# Redesigning a nanobody against a viral replication-associated protein

The target was a viral replication-associated protein.

Target sequence: MGILSIVLRGISGVGKSVLTHYLERVLHKLGKRVAVISKDAYRTYLNEREGYHYTKEEERRVTEWYRETYRRTAERDDLDYIICDNTHTREEEVLIPCTLTGNVEKAVVIFVGNNTSRTNSSVPEEVIERQRSELEETTPLMINLYAGGAIEWFVIPPRSSDENVAREMIEEFEIIKQECI

Starting nanobody, numbered sequentially along the chain: QVQLQESGGGLEQAGDSLRLSCAASGLTSSTYGMGWFRQAPGKEREFVAYINLYVDITYYTNSVKGRFTISRDNAKNTVYLQMNSLKPEDTAVYYCARARGYRLLSSPSDADYWGQGTQVTVSS

Backbone model:
Amino acid sequence: MGILSIVLRGISGVGKSVLTHYLERVLHKLGKRVAVISKDAYRTYLNEREGYHYTKEEERRVTEWYRETYRRTAERDDLDYIICDNTHTREEEVLIPCTLTGNVEKAVVIFVGNNTSRTNSSVPEEVIERQRSELEETTPLMINLYAGGAIEWFVIPPRSSDENVAREMIEEFEIIKQECI
Amino acid sequence: QVQLQESGGGLEQAGDSLRLSCAASGLTSSTYGMGWFRQAPGKEREFVAYINLYVDITYYTNSVKGRFTISRDNAKNTVYLQMNSLKPEDTAVYYCARARGYRLLSSPSDADYWGQGTQVTVSS
């Protein structure tokens, strides 16, 4: 049985990491072997060792780390799932887990919907608007990937994740995996 | 139990407009998306439009982009399909559907509840 990649997609602050937490927790309770790949985790590692600034050069470095890390992880034969906990708002990000490589047979993309409220966001509005524009620009790519059979596509409201939501999604993921035999 | 009731179908001329309504009852907290499908005689049921009930996401099949608009009125539990610039190839029975779970609704297998359908006929 191959790997299913769970690809989160959405702007900063919509609850992707909370969903990742519950997905990982429920998958672990089911005895599934899971790898989590997060650009934020790598940025934290870099910051602790050498300092990290959001520059074009450092963001390109992080994206290349993501590409290589995903490639190696997809070659493993001891995993059931990969969780890609990133915004996936740009084409190069989307194509990393959605091109299907190694032992990955399918990707499920979970679009965590936009939050139009600004009252509780620590991310500057300019960054959020750029991410919204990037999501819109990459929607045709997502439609093509879905039509070509590389992905299944899920949508949830922002900051709505809990253990029940994760459990319901994982039930669907297991059906999708069985269909890929 | 979820029930979906379409209305607003009819006979129109090419270039005219028509608005379909889908009144929904029995929706639960797990209902996140609704949409429209259509089925022409002798063809399979095909996706037309999708709207999420909680976030600002809409999605259309290519042949209706720019002509059709899906919208919602949550106070009335109603989803609408505004069909402008109608063409004879839009002739079909139109079905309202609810997305199964959290899935994006783009094929019939993504839906778990259907309305009875409303006929739209467009003459040249």
């Amino acid at each position: 049985m191959g790997i299913l990649s769970i690809v989160l997609r959405g702007i900063s602050g919509v609850g992707k990491s909370v969903l990742t937490h519950y997905l990982e927790r429920v998958l672990h309770k089911l005895g599934k072997r899971v790898a989590v790949i997060s650009k934020d985790a790598y940025r934290t590692y870099l910051n602790e060792r050498e300092g990290y600034h959001y520059t074009k050069e450092e963001e390109r470095r992080v994206t290349e780390w993501y590409r290589e890390t995903y490639r190696r992880t997809a070659e493993r034969d001891d995993l059931d799932y990969i969780i890609c906990d990133n915004t996936h708002t740009r084409e190069e990000e989307v194509l990393i887990p959605c091109t299907l490589t190694g032992n990955v047979e399918k990707a499920v993309v979970i679009f965590v919907g936009n939050n139009t409220s600004r009252t509780n966001s620590s991310v500057p509005e300019e960054v959020i608007e750029r991410q919204r524009s990037e999501l819109e620009e990459t929607t045709p790519l997502m439609i093509n990937l879905y039509a070509g059979g590389a992905i299944e596509w899920f949508v949830i409201p922002p900051r709505s994740s809990d253990e029940n939501v994760a459990r319901e999604m994982i039930e669907e993921f297991e059906i999708i995996k069985q269909e890929c035999i | 139990q979820v029930q979906l009731q379409e209305s607003g179908g009819g006979l129109e001329q090419a270039g005219d407009s028509l608005r379909l309504s889908c009144a929904a009852s029995g929706l639960t907290s797990s209902t996140y998306g609704m949409g429209w499908f259509r089925q022409a005689p002798g063809k399979e049921r095909e996706f037309v439009a999708y709207i999420n009930l909680y976030v600002d996401i809409t999605y259309y099949t290519n042949s209706v982009k720019g002509r059709f608009t899906i919208s919602r009125d949550n106070a009335k539990n109603t989803v609408y399909l505004q069909m402008n610039s109608l063409k004879p190839e839009d002739t079909a029975v139109y079905y309202c559907a609810r997305a199964r779970g959290y899935r994006l609704l783009s094929s019939p297998s993504d839906a778990d509840y259907w309305g009875q359908g409303t006929q739209v006929t467009v003459s040249s």

None of these binders was made or tested, and all structures and binding effects are predictions.

## CDR1 and the arginines of CDR3

In the first trial, Tyr32Arg was predicted to reduce affinity relative to the starting nanobody. Tyr32, in CDR1, had rested against the target's Pro157, whereas the arginine variant could not be placed reliably on the target. A proline ring offers no charge to pair with, which may have made it a poor neighbor for arginine.

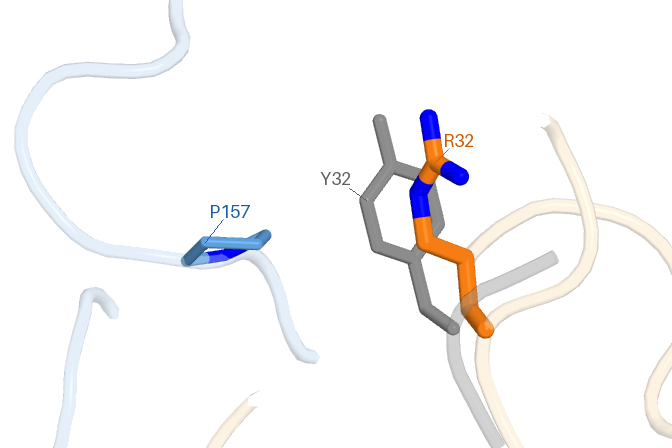
Tyr32Arg beside the target's Pro157, with the old side chain in gray, the new one in orange and target residues in blue. Here and below, any dashes link polar atoms that lie close in one sampled model; the text follows the consensus of the predictions, so the two can differ.

Next came Arg103Ser, and the predicted call was much weaker binding. This CDR3 arginine had formed salt bridges with the target's Glu152 and Glu172 while lying against its Phe154. Serine has neither the charge nor the reach for those jobs, a likely reason why no dependable binding mode emerged.

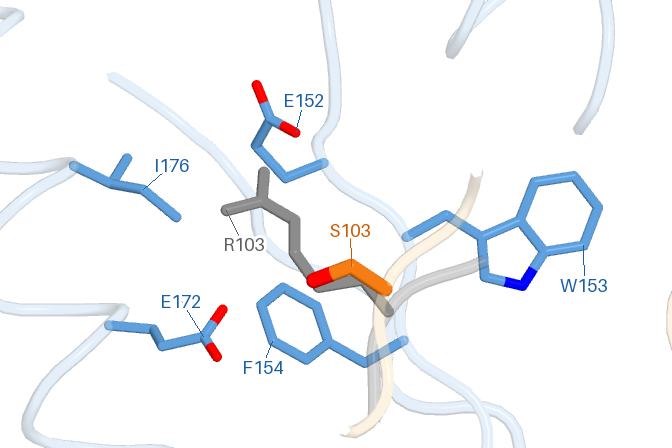
Arg103Ser with the target's Glu152, Trp153, Phe154, Glu172 and Ile176.

With Arg100Tyr, affinity was expected to fall. Arg100, also in CDR3, had made its own salt bridge to the target's Glu172. Neutral tyrosine cannot replace that charge pairing, and the variant's position on the target was uncertain.

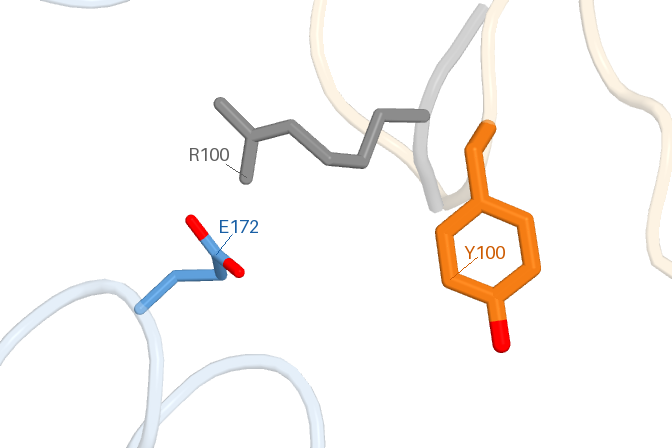
Arg100Tyr near the target's Glu172.

## CDR3 along the target's strand

Leu104Val improved modelled affinity and became the parent sequence, the design against which new replacements were compared. Like leucine, valine made a backbone-to-backbone hydrogen bond with the target's Trp153 and nestled against its Trp153 and Val155. It added a backbone hydrogen bond to the target's Tyr146, although the binder's Tyr102 lost a hydrogen bond to target Glu168. Valine favors an extended backbone, which may have suited pairing with this strand.

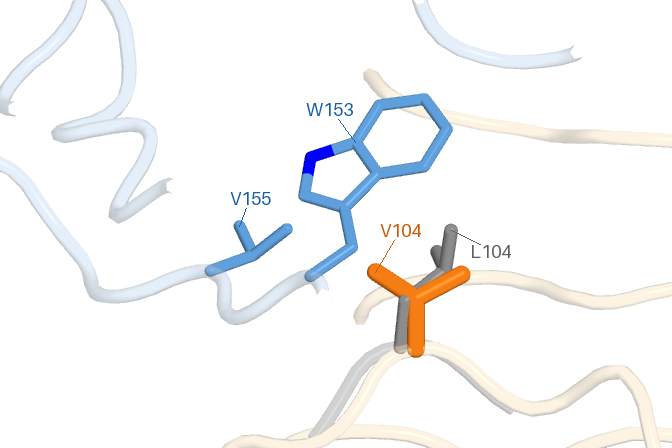
Leu104Val against the target's Trp153 and Val155.

Predicted binding was severely impaired under Arg100Asp. The replacement put a negative charge where arginine had paired with the target's Glu172, and no trustworthy complex resulted. Tyrosine had only removed the attraction, while aspartate probably added repulsion.

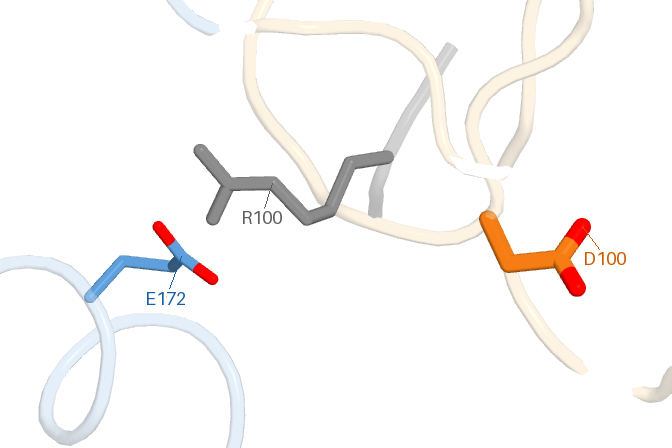
Arg100Asp near the target's Glu172, with the variant overlaid on the earlier design's pose.

Tyr54Ser/Ser106Thr was predicted to enhance affinity, and both replacements were carried forward. In CDR2, Ser54 touched the target's Pro157 as tyrosine had. In CDR3, Thr106 stayed against the target's Tyr146 but lost serine's hydrogen bond to it.

Elsewhere, the binder's Val104 gained contact with target Phe154 and lost its hydrogen bond to target Tyr146, which the binder's Ser107 now touched. The binder's Tyr102 also left target Met169. These mixed changes offered no clear explanation, and neither replacement could be credited alone.

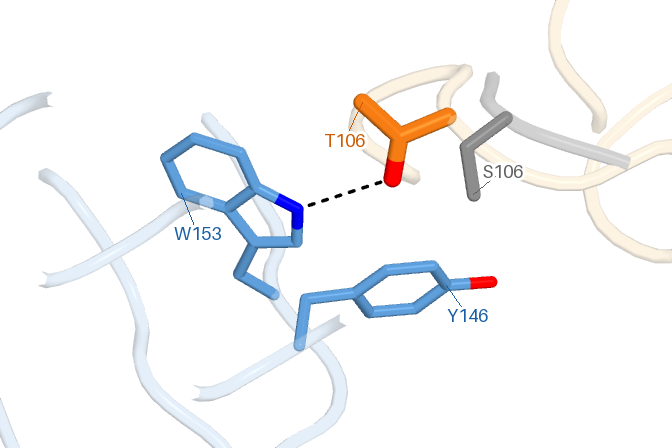
Ser106Thr with the target's Tyr146 and Trp153.

For Tyr102Thr, the computed verdict was weaker binding. The CDR3 tyrosine had spread across the target's Phe154, Ile156, Val165 and Glu168. Threonine kept the backbone hydrogen bond to target Val155, but packed against only Ile156 and Met169 of the target. The small side chain apparently left too much of this patch between strand and helix uncovered.

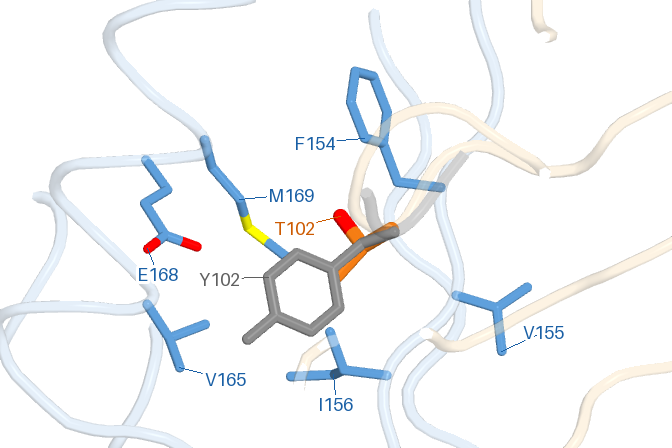
Tyr102Thr among the target's Phe154, Val155, Ile156, Val165, Glu168 and Met169.

## CDR1, CDR2 and the center of CDR3

When the binder carried Tyr32Ser, its expected affinity rose, and the replacement was kept. By then Tyr32 had no persistent contact with the target, and serine made none either, though the binder's Ile57 newly reached target Val155. Any benefit was probably indirect. Given the earlier arginine result, a small residue may simply have fitted better here than a bulky one.

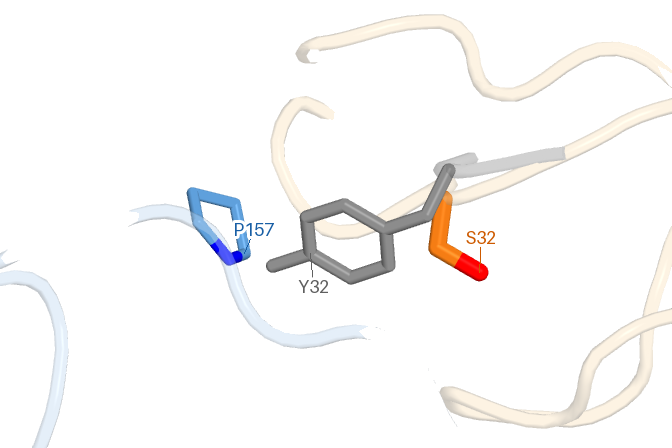
Tyr32Ser and the target's Pro157.

Asn52Arg worsened predicted affinity. The CDR2 asparagine had only grazed the target's Val155, and arginine packed against it. The binder's Tyr102 regained target Met169, but its Ser54 lost target Pro157. Placing a charge on a hydrophobic surface without a salt bridge may have cost more than the added contact was worth.

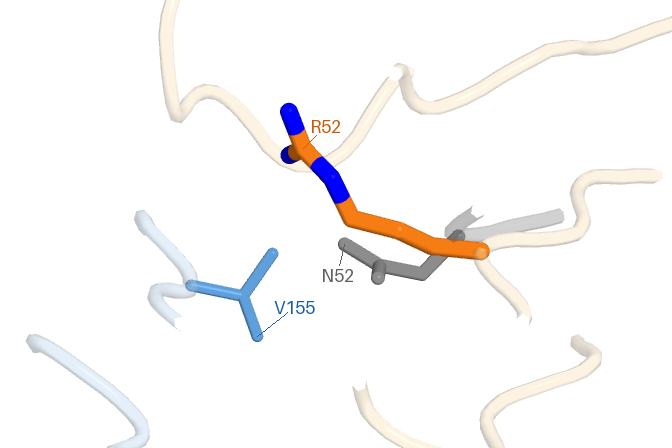
Asn52Arg beside the target's Val155.

Modelled binding was sharply impaired by Ile57Asp/Tyr59Phe, both in CDR2. Ile57 had sat against the target's Phe111 and Val155, while aspartate merely brushed its Phe111 and Asn114. Phe59 kept tyrosine's contacts with target Thr139 and Trp153, and the binder's Tyr102 picked up target Met169. Lost hydrophobic packing at position 57 was the likelier cause, but the replacements were never tried separately.

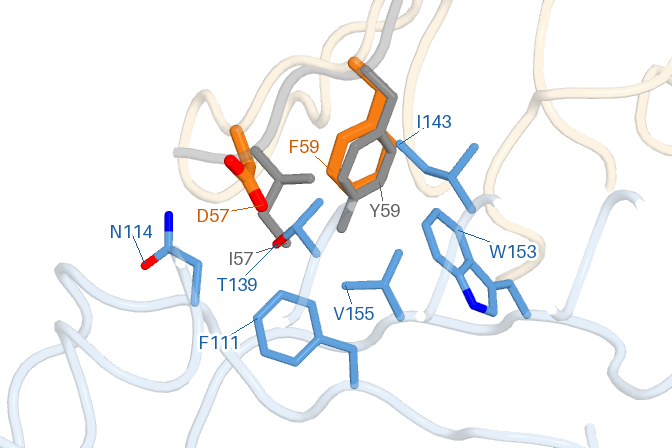
Ile57Asp/Tyr59Phe with the target's Phe111, Asn114, Thr139, Ile143, Trp153 and Val155.

Tyr102Ile/Val104Ile was predicted to reduce affinity greatly. In the parent sequence, these two residues had hydrogen-bonded to the target's backbone at Val155 and Trp153, respectively, and packed against the surrounding side chains. The double variant had no convincing placement on the target, and this trial alone could not apportion the loss.

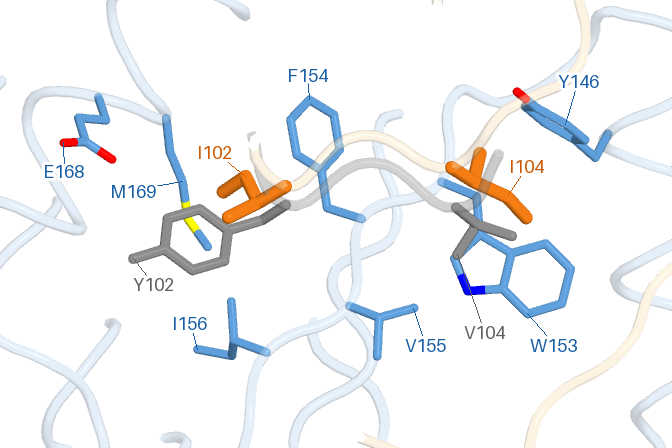
Tyr102Ile/Val104Ile near the target's Tyr146, Trp153, Phe154, Val155, Ile156, Glu168 and Met169.

The predicted call on Thr31Ser was essentially unchanged binding, so the parent sequence kept its threonine. Neither residue made lasting contact with the target from this CDR1 position, which may explain why losing a methyl group mattered so little.

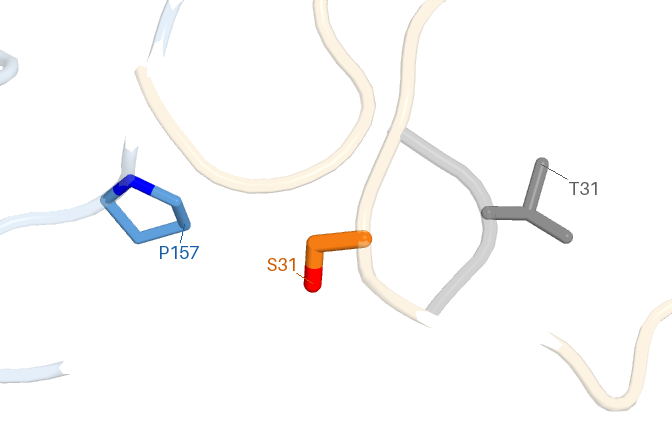
Thr31Ser and the target's Pro157.

## CDR3 beside the target's Trp153 and Tyr146

With Val104Ile alone, computed affinity rose, giving a new parent sequence. Isoleucine kept valine's backbone hydrogen bond to target Trp153 and its packing on Trp153 and Phe154. It also reached target Val155, which the binder's Ile57 no longer touched. The extra carbon seemed useful in this setting, so the earlier double variant had probably suffered from Tyr102Ile or from the combination.

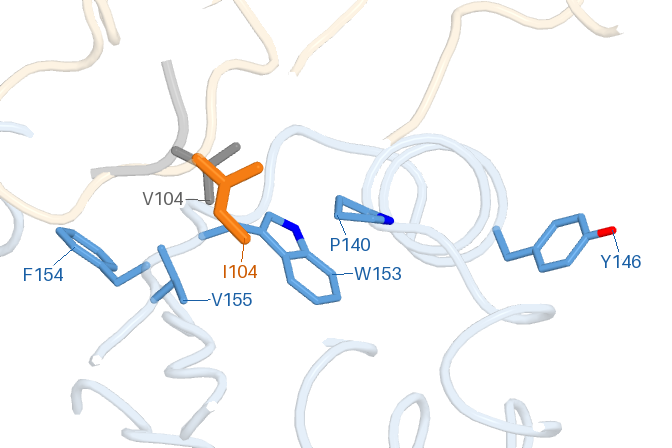
Val104Ile with the target's Pro140, Tyr146, Trp153, Phe154 and Val155.

Ile104Val/Thr106Arg improved predicted affinity again and was adopted. Thr106 had leaned on the target's Trp153. Arginine instead formed a salt bridge with the target's Glu152, packed against its Tyr146 and hydrogen-bonded to that tyrosine's backbone. Val104 held on to target Trp153 but exchanged the target's Phe154 and Val155 for packing and a backbone hydrogen bond with Tyr146.

The binder's Ile57 gained target Trp153 and Val155, its Tyr59 gained target Ile143, and its Asp110 was no longer close to the like charge of target Glu152. Since valine had done worse than isoleucine alongside Thr106, the gain probably depended on arginine.

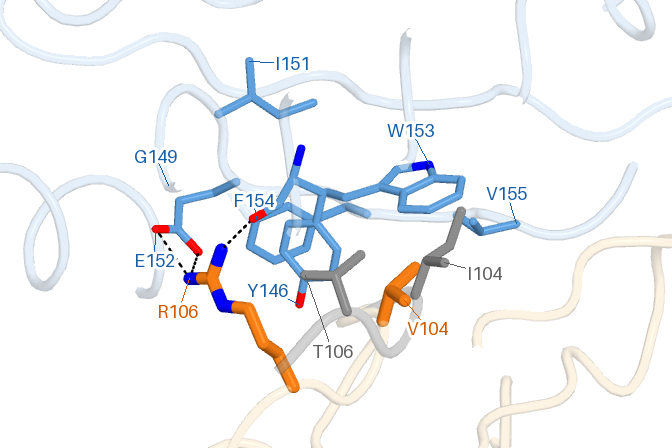
Ile104Val/Thr106Arg with the target's Tyr146, Gly149, Ile151, Glu152, Trp153, Phe154 and Val155.

Under Val104Ile, now with Arg106 present, predicted binding was strongly impaired. Isoleucine retained valine's hydrogen bonds and packing with the target's Tyr146 and Trp153 and even added its Val155, so the contacts did not explain the drop. The same replacement had helped alongside Thr106, suggesting that the preferred size at position 104 depended on its neighbor.

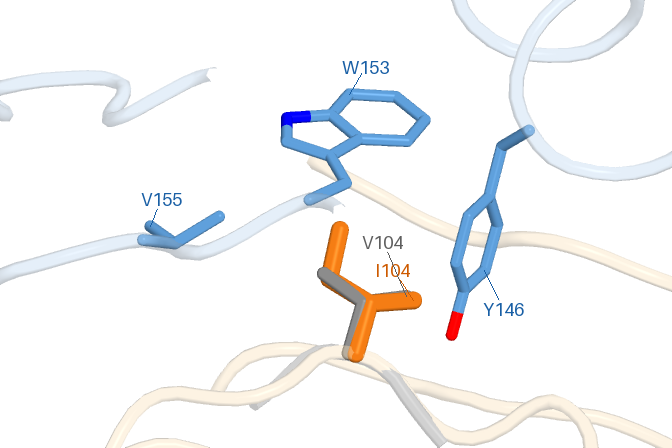
Val104Ile with the target's Tyr146, Trp153 and Val155.

## The whole interface

The best design overall carried Tyr32Ser/Tyr54Ser/Leu104Val/Ser106Arg relative to the start. It was predicted to bind far better than the starting nanobody, with a confidently modelled interface.

Final sequence: QVQLQESGGGLEQAGDSLRLSCAASGLTSSTSGMGWFRQAPGKEREFVAYINLSVDITYYTNSVKGRFTISRDNAKNTVYLQMNSLKPEDTAVYYCARARGYRVLRSPSDADYWGQGTQVTVSS

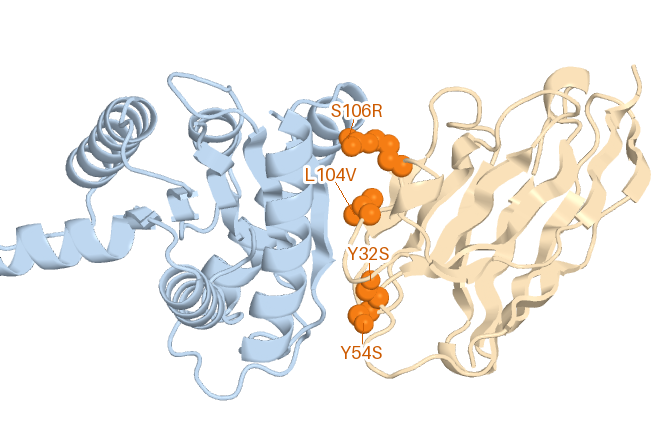
The final complex, with the target in pale blue, the binder in pale orange and side chains that differ from the start as orange spheres.

The predictions favored a CDR3 that paired with the target's strand, with the backbones of binder residues 102 and 104 bonded to target Val155 and Trp153. They favored arginines at binder positions 100, 103 and 106, facing the target's Glu172 and Glu152. Position 102 did best with tyrosine's broad ring covering the target's Phe154, Ile156, Pro157 and Val165. Position 104 preferred a branched hydrophobic residue, specifically valine when Arg106 was present.

In CDR2, the favored design laid Val55, Ile57 and Tyr59 across the target's hydrophobic surface around Phe111, Ile143 and Trp153. Small serines were enough at binder positions 32 and 54. The predictions argued against removing or reversing the charge at 100, shrinking 102 or 103, placing arginine at 32 or 52, and, less certainly, putting an acid at 57.